The target is Non-histone chromosomal protein 6.

Target sequence: MPKVAAKKGAKTEKRRGKKDPLAPKRGLSAYMFFANEQRENVREENPGVSFGQVGKILGERWKALSDKQRAPYDAKAAADKKRYEDEKAAYNAGGDEDESS

Starting minibinder: SLEELRMVAENLRLGWEWVEQIVEEYGFDEEELALARRLMRRLRREMAEILRRFLNGEITKDQAIREAARAFYRWVEEFYN

Folding the sequences together gives this model.
Amino acid sequence: MPKVAAKKGAKTEKRRGKKDPLAPKRGLSAYMFFANEQRENVREENPGVSFGQVGKILGERWKALSDKQRAPYDAKAAADKKRYEDEKAAYNAGGDEDESS
Amino acid sequence: SLEELRMVAENLRLGWEWVEQIVEEYGFDEEELALARRLMRRLRREMAEILRRFLNGEITKDQAIREAARAFYRWVEEFYN
């Protein structure tokens, strides 16, 4: 059972510094999946509007969605959260071994 | 011009509101909130610098809008990394 005693010192990735390129990326929220999907549509429907105006339109459209309309984005966010948690567990297992500095 | 100033200022304000919405919709723990706040302080400094350079004639309206968009997208990338 030697693996049980592998964890010593900091086990969180937050203390080892920032911008580790191997650290997993946080999962996107349902809103972010919506915004990424719809940004181009908003730009095409509203030629010439600025980034801020696109953001305003995206926010208004998000707030106008019903729960049924949000469900696919909720599902994407849940899947991405699971991806993040799996990657984080793997990273912490490997990263803790490298933290000896 | 005054119209260009209004466009630049509105773009910055609306972009900031968009970042606030991302944080609100994300759900947070204390570490994530602290990161978001730190990155938002940097973003405010970047927005102030963009506005200052536009007002001083150092950049055009179009440049100010593009620089703001890059700053907002950088905030998002760094928050999620």

All structures and effects described here are computed predictions, and none was measured in a laboratory.

## Mutant 1: I65M

I65M ranks higher than the starting design and becomes the reference, the design that subsequent mutants build on and are compared with. Ile65, in binder helix 3, rests against target Ser50, whereas Met65 has no lasting target contact. The contacts do not explain the gain.

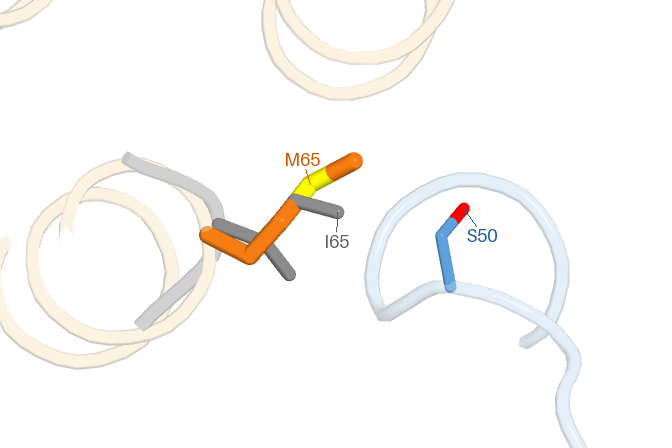
I65M beside target Ser50, with the old side chain gray, the new one orange and the target blue. Here and below, any dashes link polar atoms that lie close in one sampled model; the text goes by what most predictions agree on, which may be fewer bonds.

## Mutant 2: E10Y+Y73A+F79E

E10Y+Y73A+F79E is predicted to be severely damaging and is dropped. In the reference, binder Glu10 grazes target Gln53, Tyr73 hydrogen-bonds to target Arg39 and leans on Phe51, and the binder's Phe79 backbone bonds to target Arg26. The mutant cannot be placed reliably on the target, and no single change can be blamed from this result.

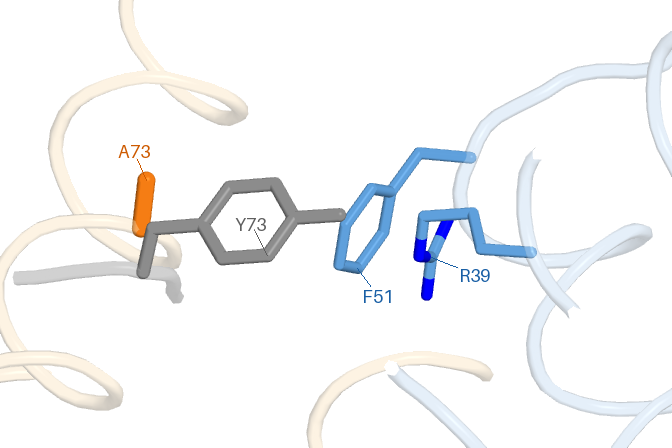
Y73A overlaid on the reference pose, with target Arg39 and Phe51.

## Mutant 3: L5E+N11D+Y80F

The predicted effect of L5E+N11D+Y80F is negative, so the reference stands. Binder position 5 makes no steady contact either way. Asp11 keeps a hydrogen bond to the target's Gly52 backbone but trades one to the Phe51 backbone for one to Ser50. Binder Phe80, lacking tyrosine's hydroxyl, still meets target Leu28 and Met32 but no longer rests against Arg26. Either site could contribute to the decline.

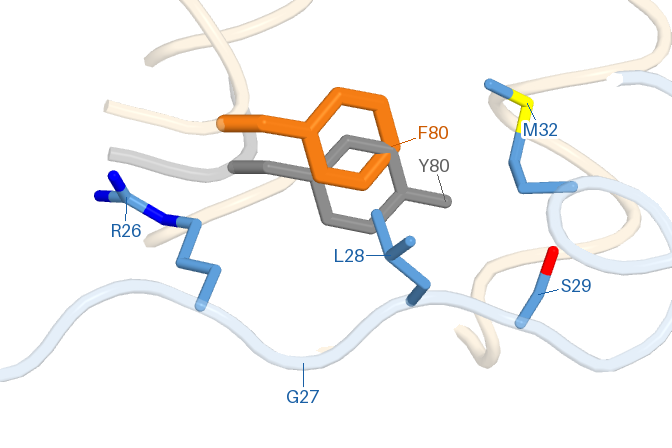
Y80F with target Arg26, Leu28 and Met32.

## Mutant 4: E32Y+F72L+E77Q

E32Y+F72L+E77Q ranks lower and is set aside. In binder helix 2, Tyr32 still touches target Arg26 but cannot form glutamate's salt bridge. Binder Leu72 meets target Phe51 with a smaller, nonaromatic surface, and position 77 stays out of steady contact. The lost charge pair is a plausible cause, though not an isolated one.

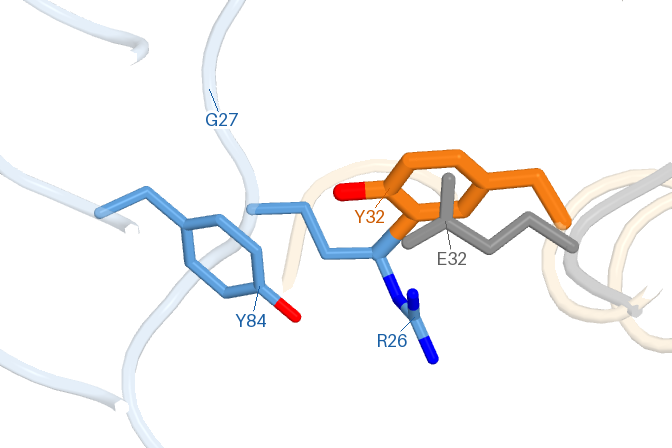
E32Y with target Arg26, Gly27 and Tyr84.

## Mutant 5: F79D

F79D is predicted to destabilize the complex greatly and is discarded. Binder Phe79 hydrogen-bonds to target Arg26 through its backbone, while the mutant has no reliable bound arrangement. Aspartate has the same backbone, so the trouble probably comes from putting a charge in place of a hydrophobic group at the end of helix 3. F79E may have harmed mutant 2 similarly.

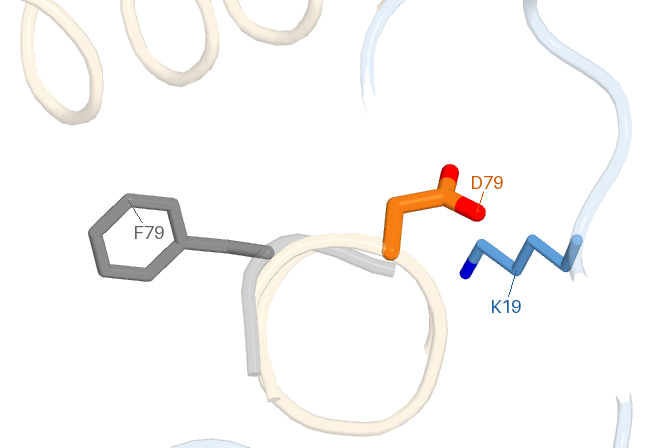
F79D overlaid on the reference pose, with target Lys19.

## Mutant 6: D62E

D62E is predicted to be tolerated, ranking about level, and the reference keeps Asp62. Neither side chain at this helix 3 position steadily engages the target, and the charge is conserved.

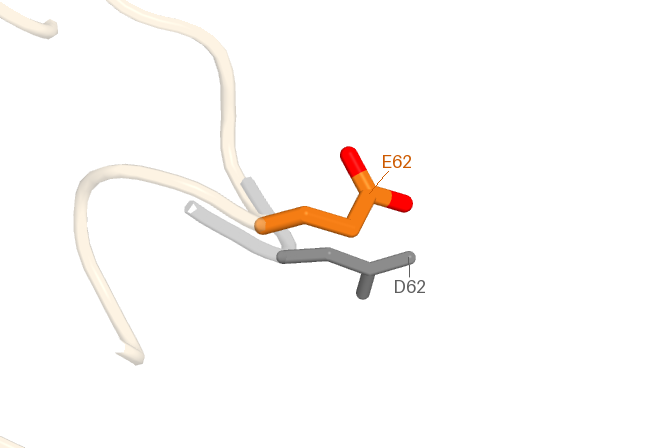
D62E, with no target residue near enough to draw.

## Mutant 7: L35R

L35R is predicted to be advantageous and joins the reference. Leu35, in binder helix 2, only brushes target Arg26, whereas Arg35 lies against it. A backbone hydrogen bond to Arg26 also shifts from binder Phe79 to Asn81. Neighboring positive charges normally repel, so the added contact may outweigh that cost, perhaps helped by the binder's acidic Glu32.

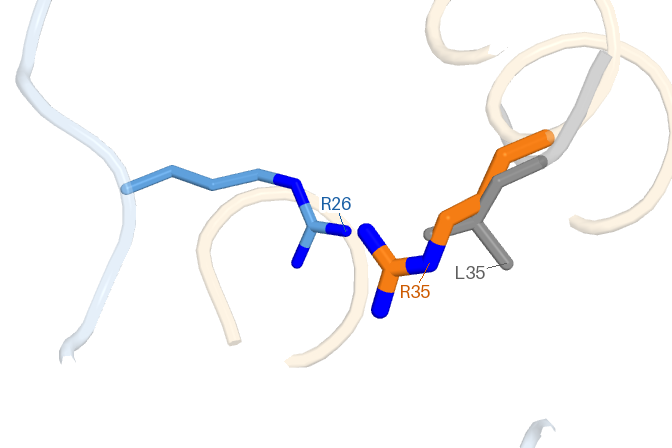
L35R with target Arg26.

## Mutant 8: Q21L+A69E+N81Q

Q21L+A69E+N81Q is predicted to stabilize the complex, and all three changes carry forward. Leu21, in binder helix 1, keeps the contact with target Tyr31 and offers its ring a nonpolar partner. Binder Glu69 stays against target Phe51 and adds a salt bridge to Arg43. The binder's terminal Gln81 retains the backbone bond to target Arg26 and reaches Lys19. Any of these could help.

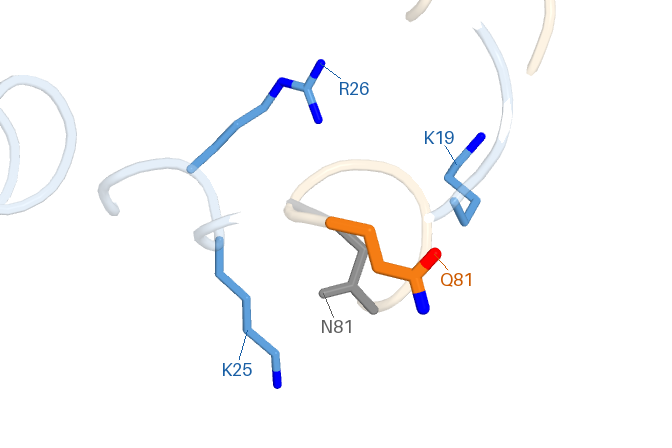
N81Q with target Lys19, Lys25 and Arg26.

## Mutant 9: Q81E

With Q81E the predicted effect is neutral, and Gln81 stays. Binder Glu81 preserves both the contact with target Lys19 and the backbone bond to Arg26. A negative side chain here apparently adds little, despite these basic neighbors.

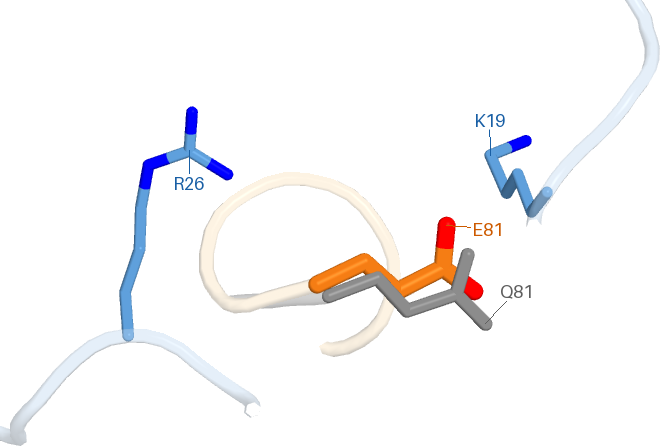
Q81E with target Lys19 and Arg26.

## Mutant 10: L14P

L14P ranks far lower and is rejected. Leu14, in binder helix 1, covers target Gly52, Gln53 and Lys56, but proline reaches only Gly52. Packing is also lost between binder Asn11 and target Ser50, and between binder Glu25 and target Tyr31. Proline lacks the backbone NH that a helix uses for hydrogen bonding, so these distant losses suggest a distorted helix.

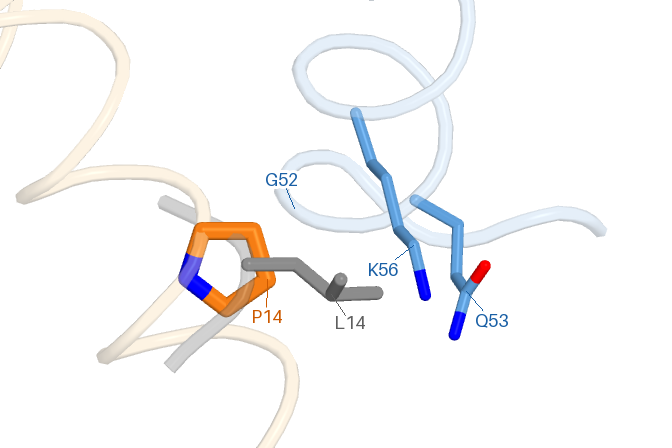
L14P with target Gly52, Gln53 and Lys56.

## Mutant 11: E10L+E69D

E10L+E69D has a strongly negative predicted effect and is not kept. Binder Leu10 gives up a faint contact with target Gln53. Asp69, one carbon shorter than glutamate, loses the salt bridge to target Arg43 and bonds to the Phe51 backbone instead. Binder Asn11 and Tyr80 also lose packing against target Ser50 and Arg26, respectively, although binder Trp18 gains target Leu58. Reach at position 69 may matter, but E10L could share the blame.

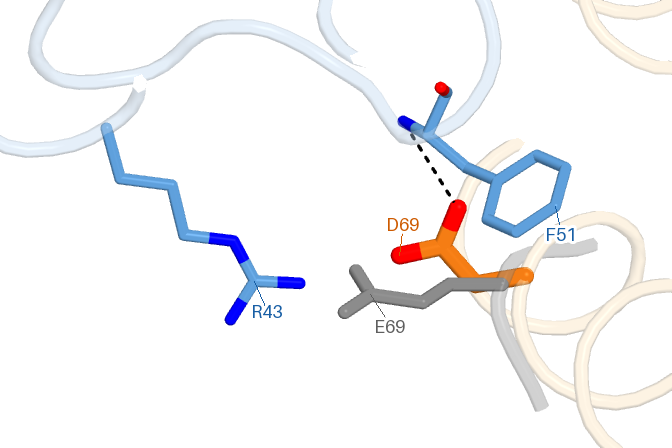
E69D with target Arg43 and Phe51.

## Mutant 12: I22L+E32P+Q81M

I22L+E32P+Q81M is predicted to be very damaging, leaving the reference unchanged. Binder Leu22 holds target Tyr31 but loses Met32. Target Arg26 loses its salt bridge to binder position 32, its hydrogen bond to the position 81 backbone, and its packing with Arg35. This erosion around Arg26 may explain the result, and proline could also disturb helix 2.

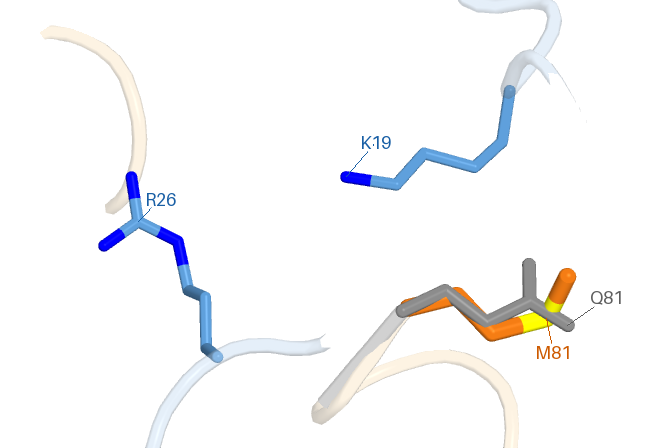
Q81M with target Lys19 and Arg26.

## Mutant 13: L14P+L21F+E32D

L14P+L21F+E32D ranks much lower and is dropped. Binder Phe21 touches target Trp62 as well as Tyr31, and binder Asp32 keeps the salt bridge to target Arg26 with less packing. Pro14 again meets only target Gly52, while binder Trp18 loses its hydrogen bond to target Tyr31. L14P alone causes a large drop, so the other changes cannot be judged here.

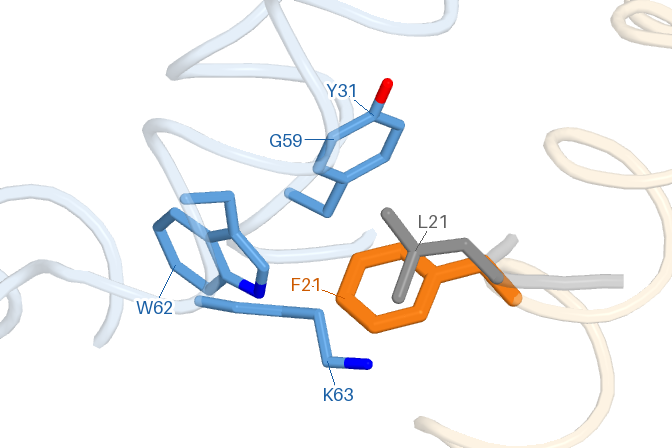
L21F with target Tyr31, Gly59, Trp62 and Lys63.

## Mutant 14: Y26A+F79L

The predicted effect of Y26A+F79L is positive, making this the new reference. Binder Tyr26 only skims target Arg26, Gly27 and Ser29, and Ala26 skims just Ser29. Leu79, like Phe79, is hydrophobic and hardly touches target Arg26.

Elsewhere, binder Asn11 gains packing with target Phe51, and binder Trp18 with target Leu58, while binder Glu32 and Tyr73 lose theirs with target Arg26 and Phe51, respectively. Smaller side chains may let the helices settle differently, but neither change can be credited alone.

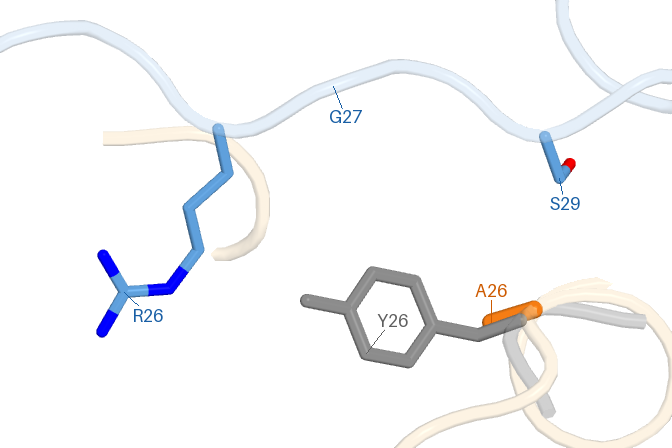
Y26A with target Arg26, Gly27 and Ser29.

## Mutant 15: L14D+R35H+Y73W

L14D+R35H+Y73W ranks about the same and is not adopted. Binder Asp14 contacts only target Gly52, His35 leaves target Arg26 and grazes Lys18, and binder Trp73 rests against target Arg39. Gains and losses might cancel. Aspartate sheds the same local contacts as proline without the large drop, which supports backbone distortion as the problem with L14P.

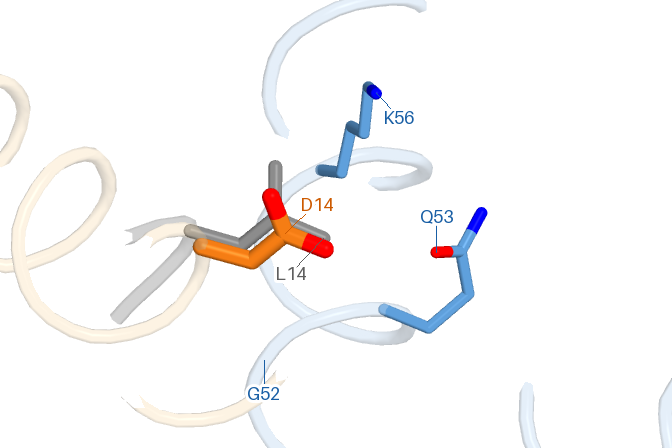
L14D with target Gly52, Gln53 and Lys56.

## Mutant 16: Y73W

Y73W alone is predicted to be tolerated without benefit, so Tyr73 stays. The binder's tyrosine lightly touches target Arg39 and Arg43, while the larger tryptophan makes fuller contact with Arg39. Since this brings no gain, it is unlikely to be masking a large penalty in mutant 15.

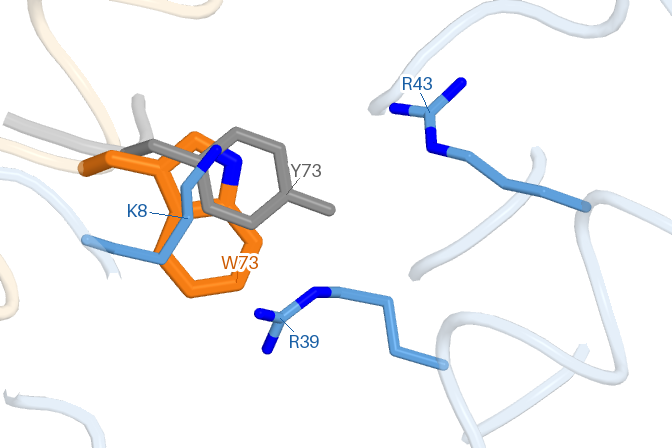
Y73W with target Lys8, Arg39 and Arg43.

## What the predictions favor

Mutant 14 is the best design overall and ranks far higher than the start. It carries Q21L+Y26A+L35R+I65M+A69E+F79L+N81Q, and its interface is predicted with confidence.

Final sequence: SLEELRMVAENLRLGWEWVELIVEEAGFDEEELARARRLMRRLRREMAEILRRFLNGEITKDQAMREAERAFYRWVEELYQ

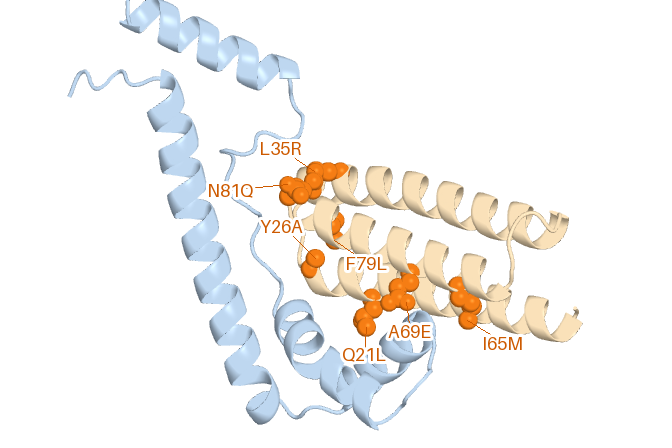
The final complex, with the target pale blue, the binder pale orange and side chains that differ from the start as orange spheres.

The predictions favor a binder that covers the target's exposed hydrophobic residues. On binder helix 1, the large aromatic Trp18 spans target Tyr31, Phe51, Val54, Gly55 and Leu58. The binder's aliphatic Leu21 and Ile22 also meet Tyr31, and its Leu14 covers target Gly52, Gln53 and Lys56. Polar binder residues add hydrogen bonds, Asn11 to target Ser50 and Gly52, and Glu25 to target Trp62. On binder helix 3, aromatic Phe72 meets target Phe51, and Tyr80 lies along target Arg26 to Leu28 and Met32. Trp18 and Glu25 are never varied, so their importance is inferred from contacts alone.

Around this core, the higher-ranking designs pair binder Glu69 with target Arg43, keep binder Glu32, and set Arg35 against target Arg26, although histidine at 35 is tolerated in combination. Binder position 79 appears to need a hydrophobic side chain, while 26 can be small and 73 accepts tyrosine or tryptophan. The clearest things to avoid are proline at 14 and an acidic residue at 79. Shortening Glu69 or replacing Glu32 also looks unfavorable, though that evidence comes only from combined changes.